A tyrosine sits on a helix of the addiction module toxin RelE from Lactobacillales, one turn from a phenylalanine and flanked by charged side chains. The surface around it is our site, and our binder is a 94-residue miniprotein.

The target sequence: MIEYQVKKSKAFDRDMERISVYLSKANYYDSTIKEIFETLYKDLTRLRTSPRIGARLSHKTTVDNDYRYLVSGQYLIFYKVFEKEKLVRVYHVYHGKENYLVKLKLL

The starting binder: RRVSFMYRLFQVLDGDFDSDSSEELGRKKSRLADALLERMDEGDKEAFIRYLRDPDNREELQRRVERAVREIEDEEGYRELARELLSIVRRAAR

Predicted structure:
Amino acid sequence: MIEYQVKKSKAFDRDMERISVYLSKANYYDSTIKEIFETLYKDLTRLRTSPRIGARLSHKTTVDNDYRYLVSGQYLIFYKVFEKEKLVRVYHVYHGKENYLVKLKLL
Amino acid sequence: RRVSFMYRLFQVLDGDFDSDSSEELGRKKSRLADALLERMDEGDKEAFIRYLRDPDNREELQRRVERAVREIEDEEGYRELARELLSIVRRAAR
């Protein structure tokens, strides 16, 4: 079985921080925030053996791009696969209702 | 703005994502998080958030968790580790 290295960008880390601030301000229980975060990290781990499980983002815009996205609860994880390097680089996580195409500059 | 307690805790639990990760290790880290939540009031959570602003403190707790959590085989082990981490944070808050 081939495993890919999964690397999170600083932008992804900032997105996780932003999500935590939102959830805290919305008074979510820590147990609920724990479940959300565990689901996100479990889904990230799946990319080590199934890097192409996420759908191609090119299907949602006319702008050429190499992004894939993986659904994780109410969130979308945006990443790219670098086959030669056996690398998955994770760039962003946005709530499914956010303007993610605008934020990724794909409109 | 204030990050959630869970964001800071996951920085400690998830450390360097490139490290070996498994479903079993994930379950053990989840049990440790539960043991911490059982023991913490809101003041403790705020102290944890403040303590973990310092990257050196994050690295110290990461090392302690990584050394200990893989070897825990029962619930008392998670409670013991949770008490140790809380003792460190409470002492630093004084």
């Amino acid at each position: 079985m081939i495993e890919y290295q999964v690397k999170k960008s600083k932008a992804f880390d900032r997105d996780m921080e932003r999500i935590s601030v939102y959830l805290s301000k919305a008074n979510y229980y820590d147990s609920t925030i724990k479940e959300i975060f565990e689901t996100l990290y479990k889904d990230l781990t799946r990319l080590r053996t199934s890097p192409r499980i996420g759908a191609r983002l090119s299907h949602k815009t006319t702008v050429d791009n190499d992004y894939r996205y993986l659904v994780s609860g109410q969130y979308l994880i945006f990443y790219k696969v670098f086959e030669k390097e056996k690398l998955v680089r994770v760039y962003h996580v946005y709530h499914g209702k956010e303007n993610y195409l605008v934020k990724l500059k794909l409109l | 703005r204030r990050v959630s307690f869970m964001y800071r805790l996951f920085q400690v639990l998830d450390g360097d994502f490139d490290s070996d990760s498994s479903e079993e290790l994930g379950r053990k880290k989840s049990r440790l998080a539960d043991a911490l939540l059982e023991r913490m009031d809101e003041g403790d959570k705020e102290a944890f958030i403040r303590y973990l602003r310092d990257p050196d403190n994050r690295e110290e707790l990461q090392r302690r968790v990584e050394r200990a959590v893989r070897e825990i085989e029962d619930e008392e082990g998670y409670r013991e580790l949770a008490r140790e981490l809380l003792s460190i944070v409470r002492r630093a808050a004084r």

All structures and binding effects here are model predictions, and experiments might show otherwise.

The binder's first helix lays Met6, Tyr7, Phe10, Asp14 and Phe17 along the target, with Phe10 meeting that aromatic pair, Tyr41 and Phe37. Its second helix faces target Lys34 and Glu38. Each variant makes substitutions in the best binder so far, the working design.

We begin with aspartate in place of Ala33, which is predicted to bind much worse. Either residue rests against target Lys34, but aspartate also brings a negative charge near target Glu38. Repulsion probably outweighs the new backbone hydrogen bonds to target Arg48 elsewhere.

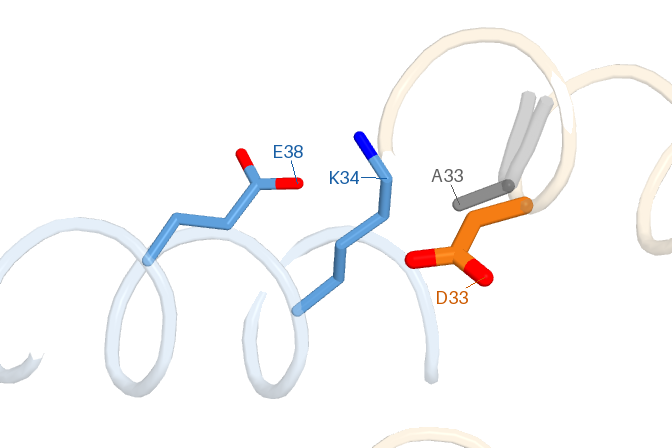
Aspartate (orange) in place of Ala33 (gray), with target Lys34 and Glu38 in blue. Here and below, any dashes link polar atoms that lie close in one sampled model; the text follows the consensus of the predictions, so the two can differ.

Phenylalanine in place of Tyr7, with alanines in place of Arg50 and Arg53, is predicted to be neutral. The ring keeps target Met16, Glu17 and Ser20 but loses Phe37, which binder Met6 picks up. Neither arginine has a lasting target contact to lose. We keep the starting design.

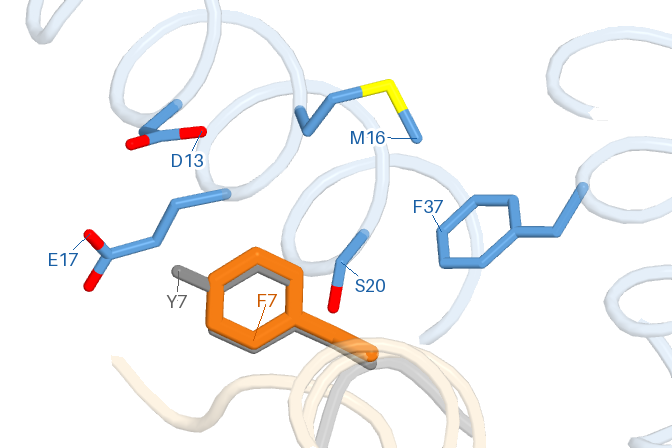
Phenylalanine in place of Tyr7, with target Met16, Glu17, Ser20 and Phe37.

Tyrosine in place of Asp14 gives a better predicted binder. Both side chains lie against target Tyr41, but a tyrosine plausibly suits that ring better than a small, charged carboxylate. Hydrogen bonds also appear from binder Ser4 to target Ser20 and from the binder's Gly15 backbone to target Lys8. This becomes the working design.

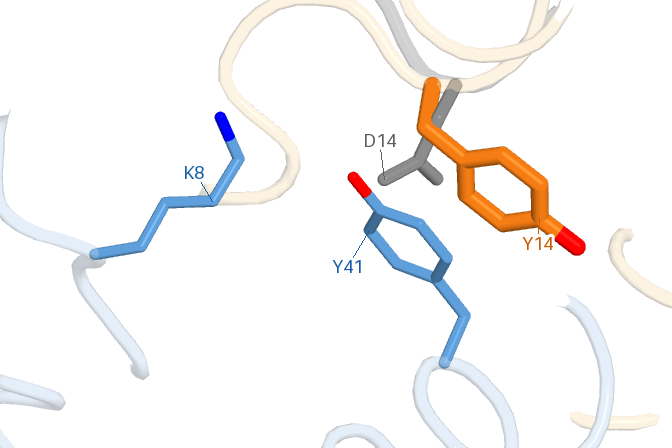
Tyrosine in place of Asp14, with target Lys8 and Tyr41.

Now take lysine in place of Phe10, asparagine in place of Phe17 and tyrosine in place of Lys45. The variant is a far poorer predicted binder. It removes two interface rings and a salt bridge to target Asp30. Its placement on the target is too uncertain for us to read new contacts.

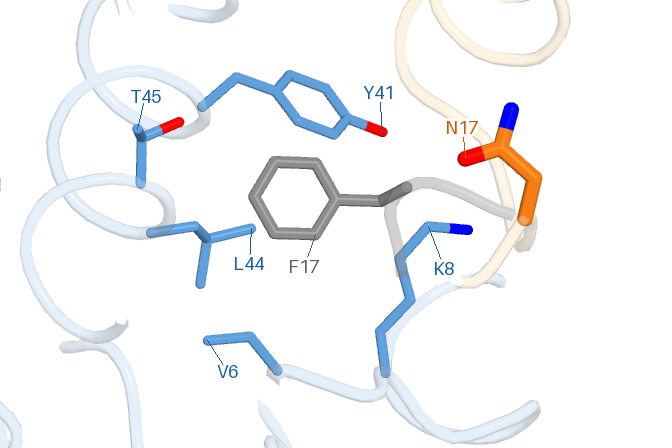
Asparagine in place of Phe17, overlaid on the earlier design's pose, with target Val6, Tyr41, Leu44 and Thr45.

Valine in place of Tyr7 is predicted to be deleterious. Valine still reaches target Met16 and Glu17 and even adds Phe37, while contacts with target Ser20 and Lys8 are lost elsewhere. A short, branched side chain may fill this spot less well than a ring.

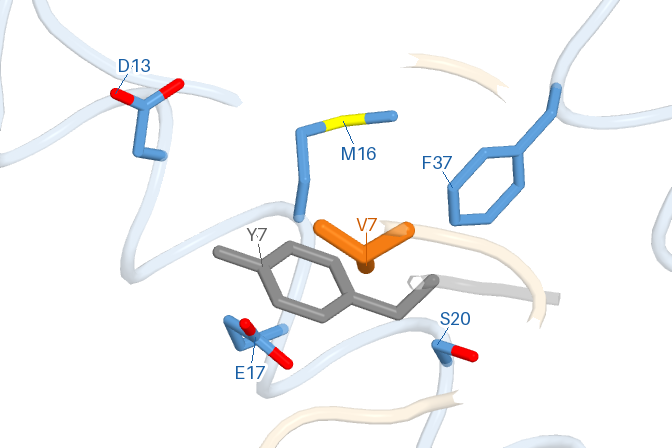
Valine in place of Tyr7, with target Met16, Glu17 and Phe37.

With tryptophan in place of Met6, leucine in place of Phe10 and lysine in place of Tyr14, the design is predicted to bind much more weakly. Tryptophan adds a hydrogen bond to target Asp30 and lysine stays against target Tyr41, but leucine falls short of target Lys34 and Glu38. We cannot divide the blame among the three.

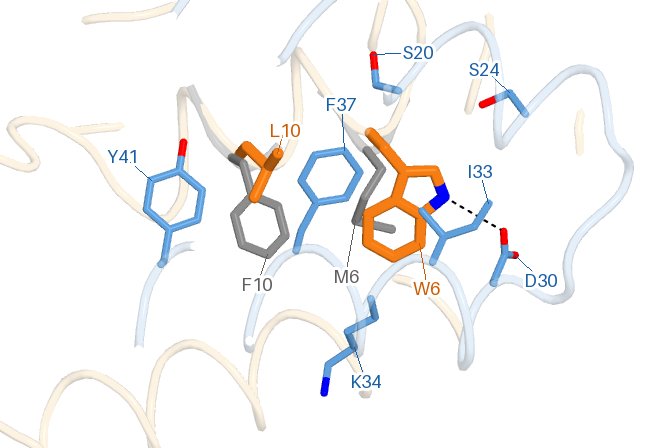
Tryptophan in place of Met6 and leucine in place of Phe10, with target Asp30, Lys34, Phe37 and Tyr41.

Tyrosine in place of Phe10, alanine in place of Asp16 and valine in place of Phe17 make a poorer predicted binder. Tyrosine preserves the old ring's contacts and adds a hydrogen bond to target Glu38, while position 16 stays peripheral. Valine loses target Tyr41, Leu44 and Thr45 and only grazes the neighbouring strand, a likely source of the cost.

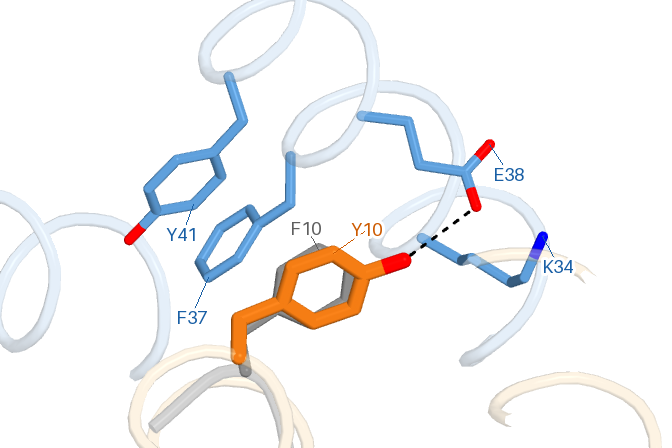
Tyrosine in place of Phe10, with target Lys34, Phe37, Glu38 and Tyr41.

Phenylalanine in place of Tyr7, this time alone, is predicted to bind about as well as the working design. Both rings sit against target Met16 and Glu17, so the hydroxyl seems dispensable. The working design is unchanged.

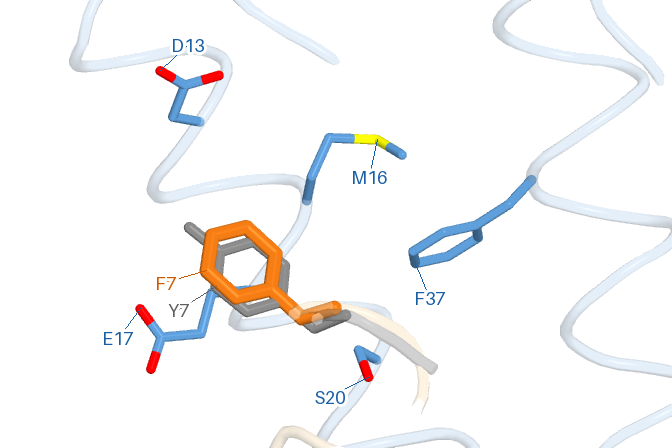
Phenylalanine in place of Tyr7, with target Asp13, Met16 and Glu17.

Next come phenylalanine in place of Tyr14, glutamate in place of Asp18 and phenylalanine in place of Leu52. Together they are predicted to be strongly deleterious. Position 14 still meets target Tyr41, position 18 trades target Lys7 for a backbone hydrogen bond to target Arg48, and position 52 stays off the interface. These contacts do not explain so large a loss.

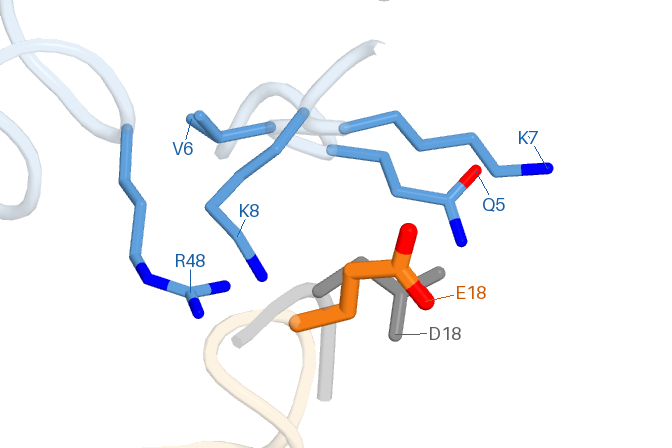
Glutamate in place of Asp18, with target Lys7, Lys8 and Arg48.

A variant with phenylalanine in place of Tyr7, glutamate in place of Asp18 and arginine in place of Glu66 is predicted to bind more tightly. Here the glutamate stays against target Lys7 and hydrogen-bonds to the backbone of target Lys8. Position 7 keeps its partners, and position 66 has no consistent target contact. Glutamate's extra reach may help, but it is not tested alone and sits differently in the previous variant. All three substitutions enter the working design.

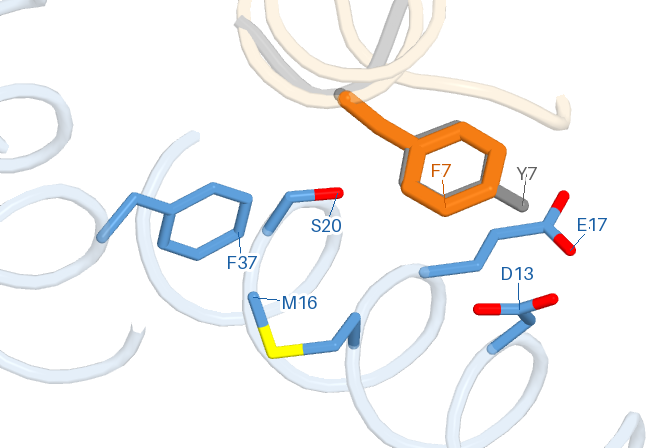
Phenylalanine in place of Tyr7, with target Met16, Glu17 and Ser20.

Alanine in place of Val3, glutamine in place of Phe10 and leucine in place of Phe17 yield a much poorer predicted binder. Position 3 remains marginal. Glutamine hydrogen-bonds to target Tyr41 but lets go of Lys34 and Glu38, and leucine leaves target Val6, Leu44 and Thr45 for Lys8 and Arg48. The new contacts apparently cannot replace those of the two rings.

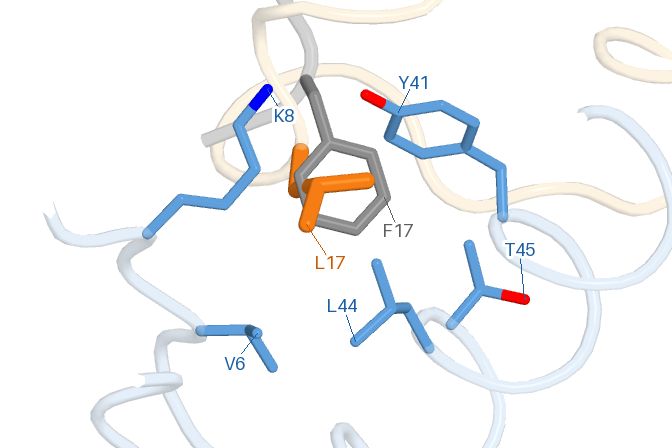
Leucine in place of Phe17, with target Val6, Lys8, Tyr41, Leu44 and Thr45.

With valine in place of Phe10, the design is predicted to bind worse. Valine retains target Phe37 and Tyr41 but misses Lys34 and Glu38. This lone substitution suggests that the position needs phenylalanine's breadth to span that stretch of helix.

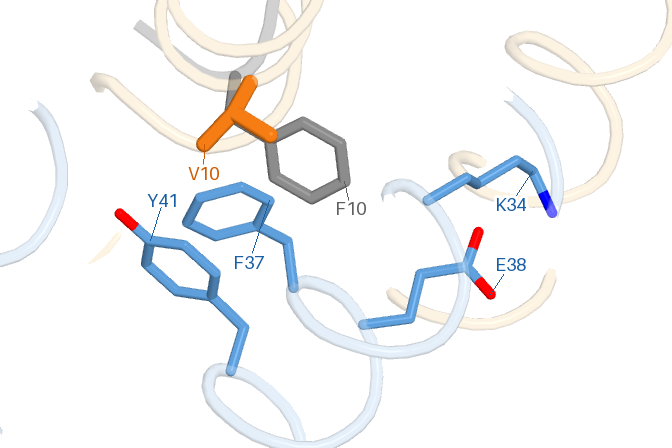
Valine in place of Phe10, with target Lys34, Phe37, Glu38 and Tyr41.

Combining valine in place of Met6, glutamine in place of Phe10 and methionine in place of Lys45 is predicted to be deleterious. Valine keeps the old partners and adds target Phe37. Glutamine again gives up target Lys34 and Glu38, and methionine cannot form the salt bridge to target Asp30. Either loss could contribute.

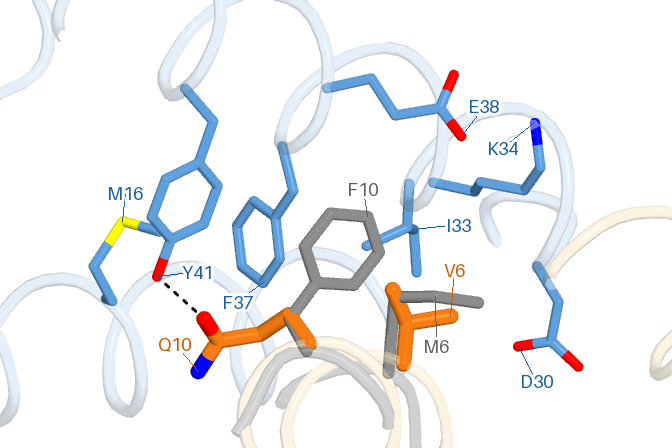
Valine in place of Met6 and glutamine in place of Phe10, with target Asp30, Ile33, Phe37 and Tyr41.

Consider asparagine in place of Phe5, histidine in place of Glu23 and aspartate in place of Ser30. This variant is predicted to bind far more weakly. Positions 5 and 23 at most brush the target, whereas the serine hydrogen-bonds to target Lys34 and Glu38. Aspartate forfeits those bonds and sets its charge beside that glutamate, the likeliest culprit.

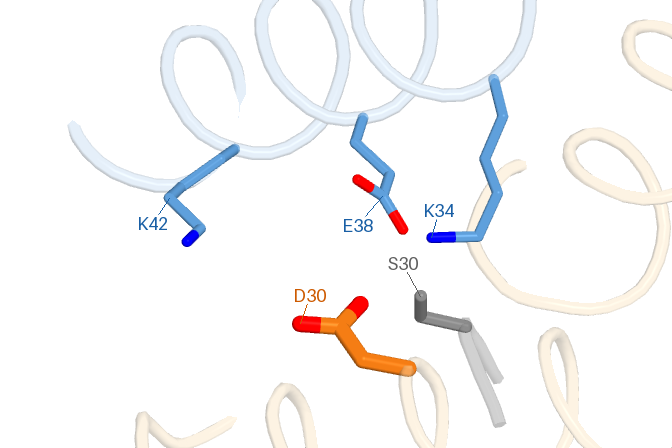
Aspartate in place of Ser30, with target Lys34, Glu38 and Lys42.

Threonine in place of Ser22 is predicted to be neutral. Either loop residue only skims target Thr45, so the added methyl probably has little to do. It is not carried forward.

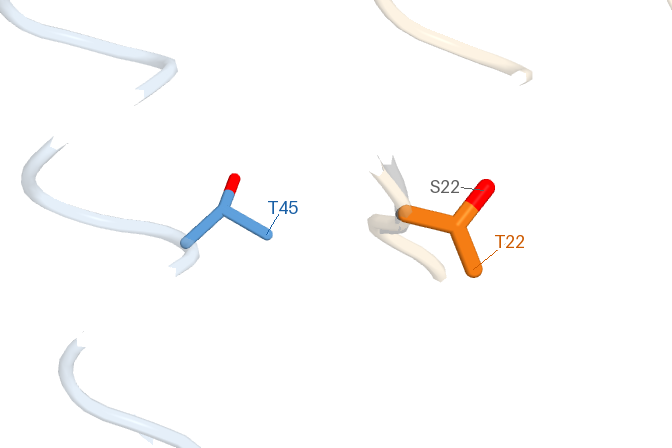
Threonine in place of Ser22, with target Thr45.

With methionine in place of Val3, tryptophan in place of Phe10 and arginine in place of Phe17, we get a poorer predicted binder. The binder shifts on the target. Methionine settles against target Glu17, while tryptophan keeps target Phe37 but swaps its other partners for Phe12 and Met16. Arginine abandons the old ring's contacts and bonds to the backbone of target Lys8, which binder Glu18 releases. Tryptophan may be too bulky for the original fit, though the substitutions cannot be separated.

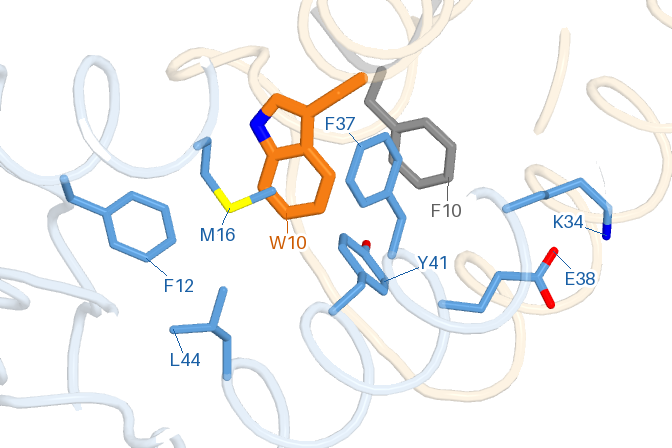
Tryptophan in place of Phe10, with target Phe12, Met16, Phe37 and Tyr41.

Alanine in place of Arg50 is predicted to bind neither better nor worse. Neither residue engages the target, and the working design stands.

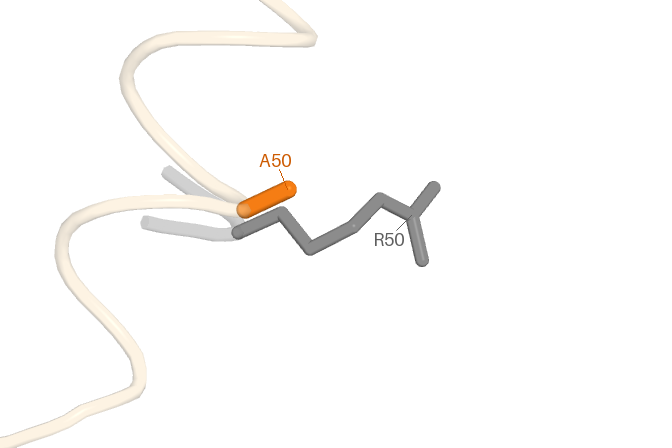
Alanine in place of Arg50, with no target residue near enough to draw.

The best design overall therefore has phenylalanine in place of Tyr7, tyrosine in place of Asp14, glutamate in place of Asp18 and arginine in place of Glu66. It is predicted to bind far better than the start, with a confidently modelled interface.

Its sequence: RRVSFMFRLFQVLYGDFESDSSEELGRKKSRLADALLERMDEGDKEAFIRYLRDPDNREELQRRVRRAVREIEDEEGYRELARELLSIVRRAAR

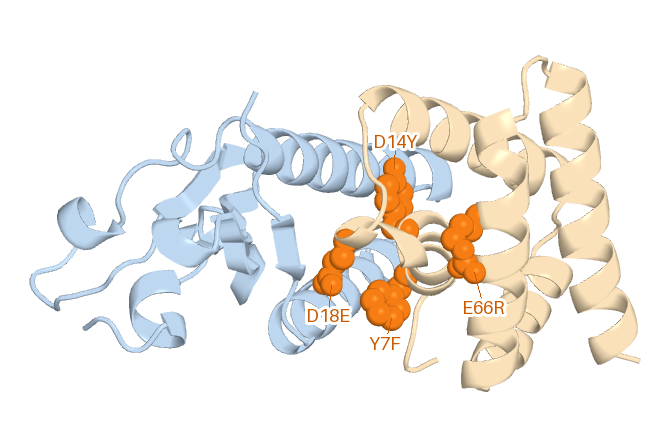
The final complex, with the target pale blue, the binder pale orange and side chains that differ from the start as orange spheres.

So what does RelE want from a binder? The predictions favor a row of aromatic side chains on the first helix: phenylalanine or tyrosine at 7 against target Met16 and Glu17, phenylalanine at 10 spanning target Lys34 to Tyr41, and tyrosine at 14 on target Tyr41. Phenylalanine at 17 appears to suit target Val6, Leu44 and Thr45, although it is only ever changed together with position 10.

Around that row, on less direct evidence, they favor glutamate at 18 reaching the target's strand, serine at 30 bonding to target Lys34 and Glu38, and lysine at 45 pairing with target Asp30. They disfavor trading the rings for small or polar side chains, even for a new hydrogen bond, and placing negative charge near target Glu38, at binder position 33 and probably at 30 as well.